Engineer: The target is TusD, a subunit of a bacterial sulfurtransferase complex, and the sequence shown may be one domain of it. The binder is a nanobody, and both chains are numbered sequentially from their first residue.
Target sequence: MRLTILVQCPPQAYSDSLNALNFSAAALKRGHSIDKVFFYGDGVYTAGAQTAAAQDDKSVSELWQNFIEENSIDALVCISSATQRGIIDDERFSRTNTNNMTCLPCYRIAGLGELIDAYQQGHRLIQFH
Starting binder sequence: DVQLVESGGGLVQPGGSLRLSCAASGRTFRYYTFGWFRQAPGKEREFVVAIAFSGKTLDAVSLEGRFTISRDNAKNTVYLQINSLRPEDTAVYYCASARGGISSRGPRPDGYSYWGQGTLVTVSS

Predicted starting complex, target first:
Amino acid sequence: MRLTILVQCPPQAYSDSLNALNFSAAALKRGHSIDKVFFYGDGVYTAGAQTAAAQDDKSVSELWQNFIEENSIDALVCISSATQRGIIDDERFSRTNTNNMTCLPCYRIAGLGELIDAYQQGHRLIQFH
Amino acid sequence: DVQLVESGGGLVQPGGSLRLSCAASGRTFRYYTFGWFRQAPGKEREFVVAIAFSGKTLDAVSLEGRFTISRDNAKNTVYLQINSLRPEDTAVYYCASARGGISSRGPRPDGYSYWGQGTLVTVSS
């Protein structure tokens, strides 16, 4: 089964975001394929560079990064959601606006057209709030 | 900005082998997916093979494993090894890349943001 995973919950909603990650990992173990993981709304913060790394546990953002890198997941960040929240994929631009976060390089910014294409290709869309 | 320069094309005999190189420059080679496409005269651009930033590959089923992709992150270079060359392999070979994973973009030319100029491979008896 070809899946597209939609993540709206922010990394600060630890349980919800971790549920999405665990579902994605379990889907791969069961032999399903993940076409893409699409972060939108507050979910786009998952892709932002985090400053709070030295806690007892890895942040959900770090767990997502590891999952994406290990499995070559096509991880997308909604362009309108990212723009509204100051998340950008160009460090040169971030130097001119101190309120912006750099998008982690394993993510790419994309529009909603990617979801329409996935639906038209018959992918199953699984949403996490 | 990513710039791609292919090399290694040329004239070869049927049954021979050829190794194409794609030198990449830009800010982030490590997190880019690379693909090889080819275009024969009068035909549409055809997917050959792709490699993800993890090293996972996706091959065109019709090419029977004669095409092997690899990447050398230290040299910022992607390679295409073509074995058992046939006259129908004559084409301009293009290196393409895009930031992110492989799954939805692999075989689709419109899934790639950056393209090289192409290198001509001619297989003639």
């Amino acid at each position: 089964m070809r899946l597209t995973i939609l993540v709206q919950c922010p990394p600060q909603a630890y349980s919800d975001s971790l549920n999405a990650l665990n579902f994605s990992a379990a889907a791969l173990k069961r032999g399903h394929s993940i076409d893409k993981v699409f972060f939108y709304g507050d979910g786009v913060y998952t892709a932002g560079a985090q400053t709070a790394a030295a806690q007892d546990d890895k942040s959900v953002s770090e767990l997502w990064q590891n999952f994406i890198e290990e499995n070559s997941i096509d991880a997308l960040v909604c362009i309108s959601s990212a723009t509204q929240r100051g998340i950008i994929d160009d460090e040169r631009f971030s130097r001119t606006n101190t309120n912006n976060m750099t998008c982690l390089p394993c993510y790419r910014i994309a529009g909603l057209g990617e979801l329409i294409d996935a639906y038209q290709q018959g992918h199953r869309l699984i949403q996490f709030h | 900005d990513v710039q791609l320069v292919e090399s290694g094309g040329g004239l070869v005999q049927p049954g021979g082998s050829l190794r194409l190189s794609c030198a990449a420059s830009g800010r982030t080679f490590r997190y880019y997916t690379f693909g090889w496409f080819r275009q024969a005269p009068g035909k549409e651009r055809e997917f050959v093979v792709a490699i993800a930033f993890s090293g996972k590959t996706l091959d065109a089923v019709s090419l029977e494993g004669r095409f092997t992709i690899s990447r050398d992150n230290a040299k910022n270079t992607v390679y295409l090894q073509i074995n058992s060359l046939r006259p129908e392999d004559t084409a301009v070979y293009y290196c393409a890349s895009a930031r992110g994973g492989i799954s939805s973009r692999g075989p689709r030319p419109d899934g790639y943001s950056y393209w090289g100029q192409g290198t001509l491979v001619t297989v003639s008896s």
Where does the binder sit, and what holds it there?

Analyst: All of this is modelled: structures and binding outcomes alike are computed predictions, and none has been measured. The predicted site has many acidic residues, with target D35, E69, E70, D74, D89, D90 and E91 all in or near it, alongside S72 and the loop from L104 to Y107. Three binder loops reach it. In CDR1, binder R27 forms a salt bridge with target D90, and Y31 hydrogen-bonds to E69 while lying against E69, P105 and C106. In CDR2, F53 rests on E69 and S72, and S54 hydrogen-bonds to S72. In CDR3, R99 pairs with D89 and reaches the backbone of P105 and Y107, S103 hydrogen-bonds to the backbone of D35, and R105 pairs with D74. This starting design is the current lead, and each mutant is compared with whichever design leads at the time.

Engineer: Take S103→R, in CDR3. Beneficial, detrimental or neutral?

Analyst: Detrimental, by prediction. S103 is a small residue whose side chain hydrogen-bonds to the backbone of target D35. With arginine there, the model no longer settles on a reliable binding arrangement, so there are no new contacts to read. Arginine's charge could in principle suit D35, so its bulk is the likelier problem. The starting design stays the lead.

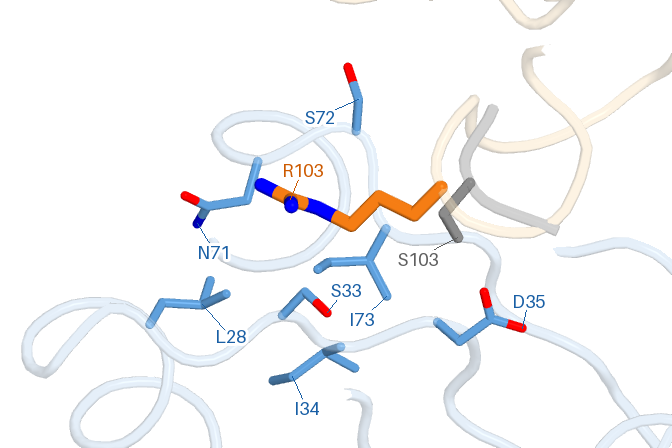
Close-up of S103→R, old side chain gray and new one orange, with target residues including D35, N71 and S72 in blue. Dashes in these pictures mark polar contacts in a single prediction; only those that persist from model to model count as bonds in the text.

Engineer: Next is G100→K, also in CDR3. Is it expected to increase the affinity of the binder for the target?

Analyst: No; a decrease is expected. G100 only grazes target D74, so little direct contact is at stake. Lysine carries a positive charge that might be drawn to D74, yet the predicted complex loses its definition. A long side chain may simply be too large for this spot, though without a dependable model that remains a guess. The lead is unchanged.

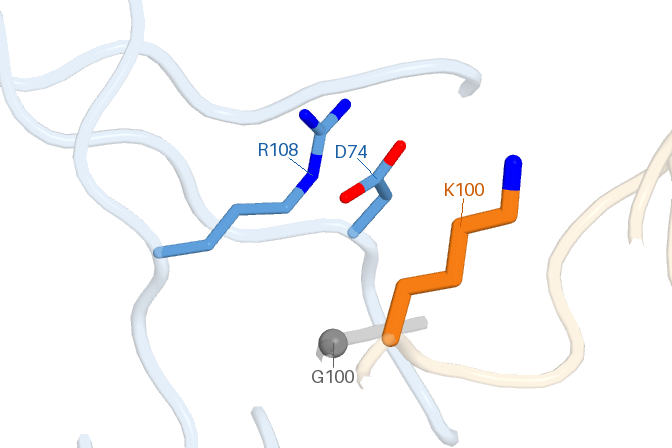
Close-up of G100→K, with target residues D74 and R108.

Engineer: Should I expect Y31→D, in CDR1, to boost binding?

Analyst: No, expect a predicted decline. Y31 hydrogen-bonds to target E69 and lays its ring against E69, P105 and C106. Aspartate has no ring, and it puts a negative charge where the target already has one. Repulsion from E69 is a plausible reason that the mutant has no trustworthy predicted placement. Y31 stays in the lead.

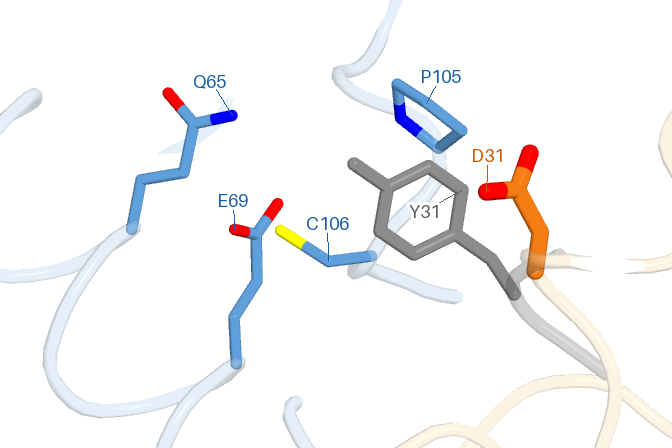
Close-up of Y31→D, the mutant laid onto the earlier design's pose, with target residues including E69, P105 and C106.

Engineer: How would you label F53→H, in CDR2: beneficial, detrimental or neutral?

Analyst: Detrimental, again by prediction. F53 covers target E69 and S72 with a broad, greasy ring. Histidine is also aromatic, but smaller and more polar, and with it the model cannot place the binder with confidence. The likely inference is that an aromatic ring alone is not enough here, and that phenylalanine's size and greasiness matter. The lead keeps F53.

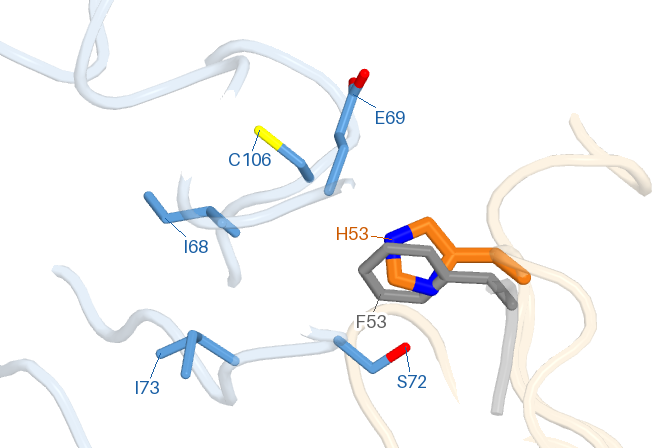
Close-up of F53→H, with target residues including E69, S72 and C106.

Engineer: Back to position 103, this time with S103→G. Is an increase in affinity expected?

Analyst: Yes, a predicted increase, of plain size. The substitution removes the side chain that bonded to the backbone of target D35, and G103 now only brushes that residue. In exchange, the backbone of neighboring S104 hydrogen-bonds to D35, so the link to this residue is kept by other means. Glycine's small size may let the loop sit closer, which also fits the poor result for bulky arginine. The mutant with G103 becomes the current lead.

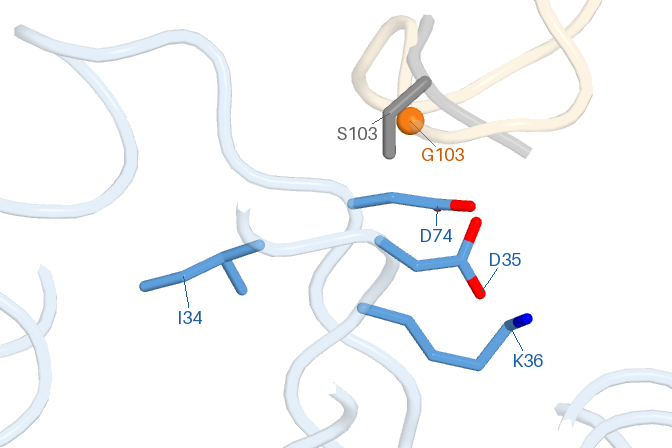
Close-up of S103→G, with target residues including I34, D35 and D74.

Engineer: On that new lead, should I expect S54→N, in CDR2, to boost binding?

Analyst: Yes, a boost is likely, and the predicted gain is again a plain one. S54 already hydrogen-bonds to target S72 through both its backbone and its side chain. N54 keeps those bonds, and its side chain also bonds to the backbone of E70. Asparagine is still polar but longer than serine, which probably explains the extra reach. The lead now carries G103 and N54.

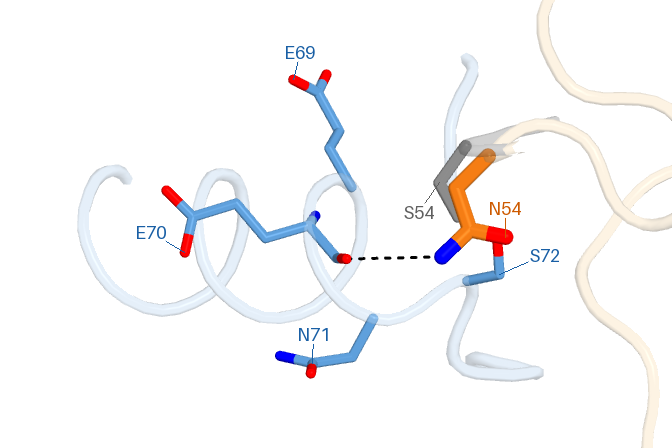
Close-up of S54→N, with target residues E69, E70, N71 and S72.

Engineer: Consider A98→S, at the start of CDR3. Which label fits?

Analyst: Neutral, as predicted. Neither A98 nor S98 makes a steady contact with the target. The change adds one small polar group away from the interface, so little effect is unsurprising. The lead keeps A98.

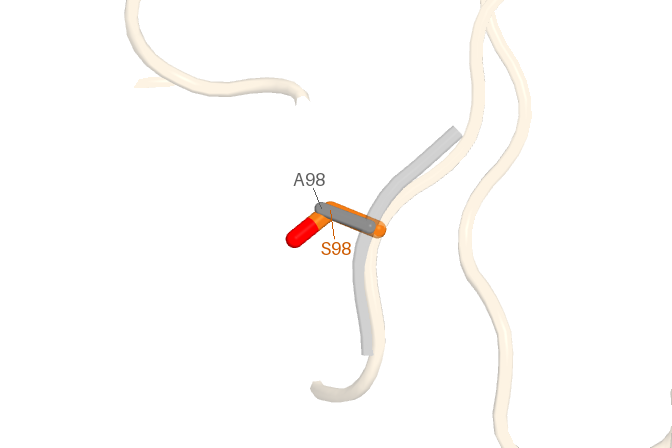
Close-up of A98→S, where no target residue is close enough to be drawn.

Engineer: Position 103 again, now G103→Q. Is it expected to increase the affinity?

Analyst: No; a decrease is expected. Q103 does gain a hydrogen bond from its side chain to the backbone of target N71, but the whole predicted pose shifts. The backbone of G101 picks up a bond with the backbone of S72. Against that, S104 loses its bonds to D35 and Q121, R99 no longer rests on P105, and binder R108 comes close to target R2, which has the same charge. As with arginine, the larger side chain probably does not fit the original arrangement. G103 stays.

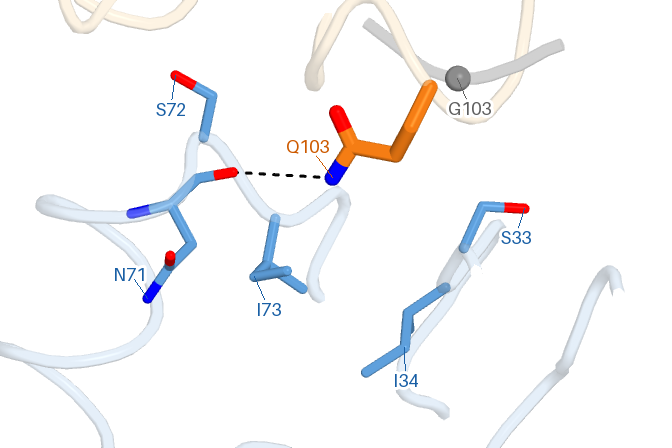
Close-up of G103→Q, the old binder laid onto the new pose, with target residues including I34, N71 and S72.

Engineer: Should I expect R99→L, in CDR3, to boost binding?

Analyst: No, expect a decline in predicted binding. In the current lead, R99 forms salt bridges with target D89 and E91, bonds to the backbone of L104, P105 and Y107, and lies against P105 and R108. L99 keeps only the contact with R108. Leucine has no charge to offer the acids and cannot hydrogen-bond through its side chain, which is a sufficient explanation. The lead keeps R99.

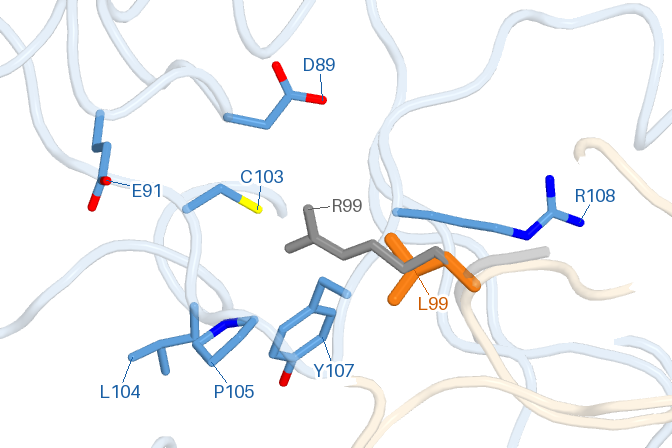
Close-up of R99→L, with target residues including D89, E91, P105 and Y107.

Engineer: What about G106→H, further along CDR3: beneficial, detrimental or neutral?

Analyst: Beneficial, and the predicted gain is large. The contacts do not account for its size, because neither G106 nor H106 steadily touches the target. The one recorded change is nearby, where the backbone of binder I102 now bonds with the backbone of target S72. Histidine may favor a loop shape that suits binding, but that is only an inference. The lead now carries G103, N54 and H106.

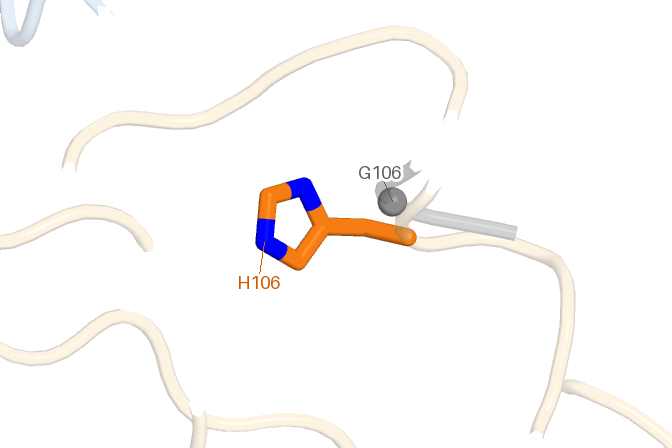
Close-up of G106→H, where no target residue is close enough to be drawn.

Engineer: With H106 in place, is R105→F, next to it, expected to increase the affinity?

Analyst: No; a large decrease is expected. R105 forms a salt bridge with target D74, although it also sits near R108, which shares its charge. F105 swings to other company, resting on K36, D117 and Q121. R99 also loses its salt bridge and its packing with E91. Giving up a positive charge beside acidic residues is the probable cost, and the new ring contacts do not make up for it. R105 stays.

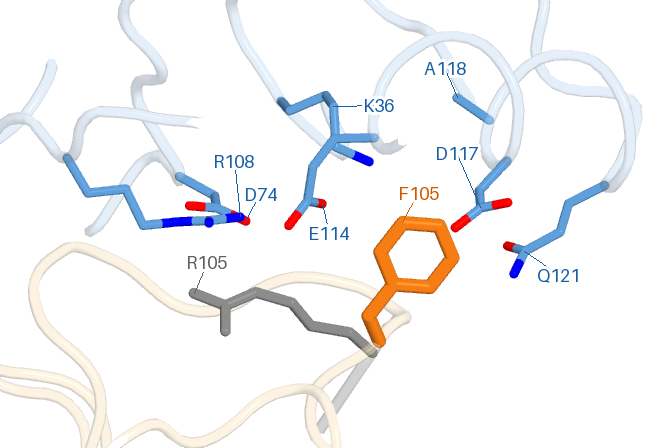
Close-up of R105→F, with target residues including K36, D74, D117 and Q121.

Engineer: Should I expect R27→Q, in CDR1, to boost binding?

Analyst: No, expect no change in the predictions. R27 pairs with target D90 in the starting design, but in the current lead it has no steady contact, and neither does Q27. R99 loses its packing against target R108, without a visible penalty. Since R27 is no longer engaged, its charge probably contributes little. The lead is unchanged.

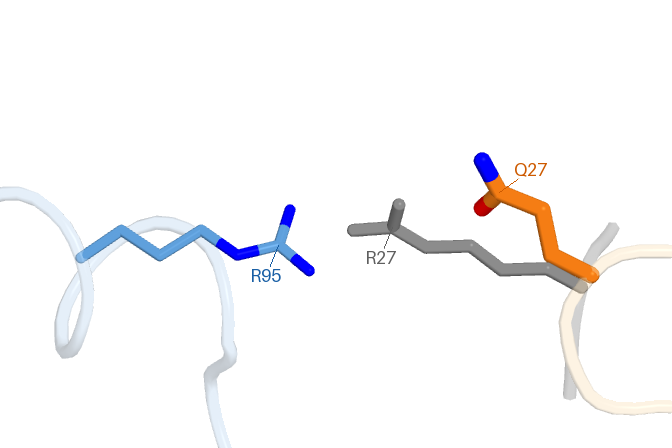
Close-up of R27→Q, with target residue R95.

Engineer: How would you label A52→G, in CDR2?

Analyst: Neutral, as predicted. A52 and G52 both make only slight contact with target S72. Around them, the backbone of F53 gains a bond to S72 and the backbone of G101 gains one to D74, while N54 loses its packing against S72. These small gains and losses may cancel out. A52 remains.

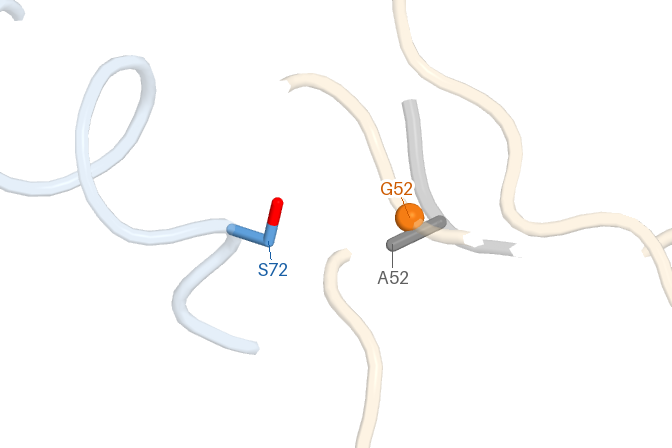
Close-up of A52→G, with target residue S72.

Engineer: Is R108→N, on the binder's CDR3, expected to increase the affinity?

Analyst: No; no change is expected. Binder R108 has only a marginal contact with target Q121, and N108 has none that lasts. The shorter side chain gives up very little, which fits the flat prediction. The lead keeps R108.

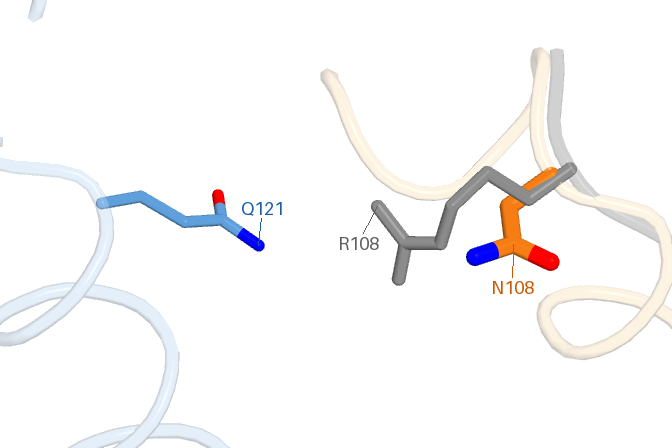
Close-up of binder R108→N, with target residue Q121.

Engineer: Should I expect R30→N, in CDR1, to boost binding?

Analyst: No, expect no change in predicted binding. R30 lightly touches target E69, and N30 loses even that. R99 also stops resting on E91. Although R30 is positive and E69 negative, they form no salt bridge in the lead, so the lost charge probably matters little. The lead stands.

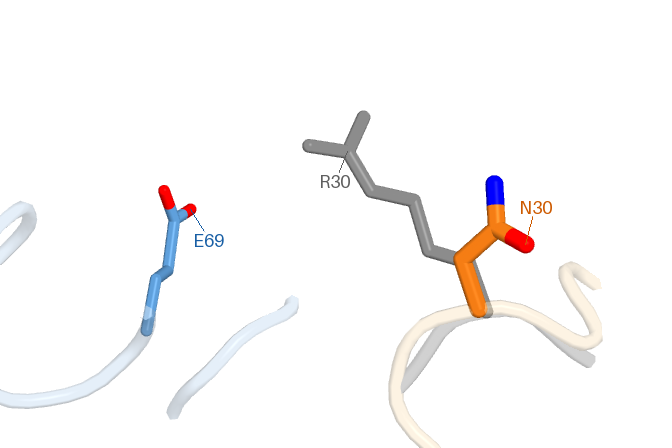
Close-up of R30→N, with target residue E69.

Engineer: Which design comes out best overall, and what does it look like?

Analyst: The best is the lead carrying S54→N, S103→G and G106→H, predicted to bind far better than the starting design.
Final binder sequence: DVQLVESGGGLVQPGGSLRLSCAASGRTFRYYTFGWFRQAPGKEREFVVAIAFNGKTLDAVSLEGRFTISRDNAKNTVYLQINSLRPEDTAVYYCASARGGIGSRHPRPDGYSYWGQGTLVTVSS

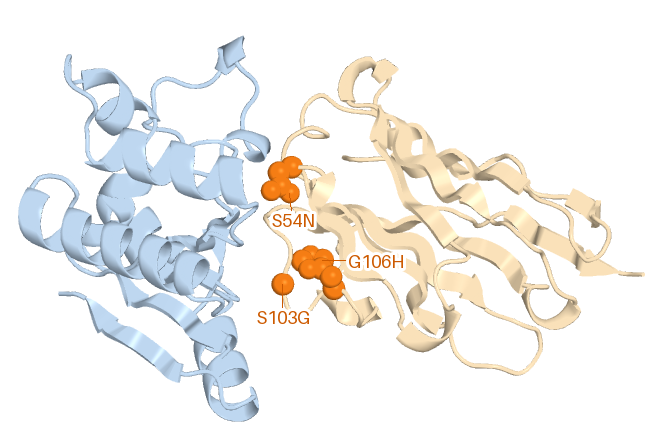
The whole final complex, target pale blue and binder pale orange, with the side chains that differ from the start as orange spheres.

Engineer: So what does this target want from a binder?

Analyst: The predictions favor positive charge in CDR3, facing the acids. R99 answers D89, D90 and E91 and also bonds to the backbone of P105 and Y107, while R105 answers D74. The greasy replacements tried there, leucine and phenylalanine, are both predicted to weaken binding.

Beside E69, they favor aromatic residues: Y31, which also covers P105 and C106, and F53, which also covers S72. Avoid an acid at 31, and do not assume histidine can stand in for phenylalanine at 53. At 54, a polar side chain with some reach suits S72 and the backbone of E70, and asparagine does better than serine.

At 103, keep the residue small. Glycine beats serine, while arginine and glutamine both lose, and S104 can then hold D35. Glycine also looks safer than lysine at 100. H106 is worth keeping for its large predicted gain, though its mechanism is unclear.

Positions 27, 30, 52, 98 and 108 tolerate the single substitution tried at each, so they carry little of the predicted interface. An arginine earns its place here by meeting an acid steadily, not merely by being near one.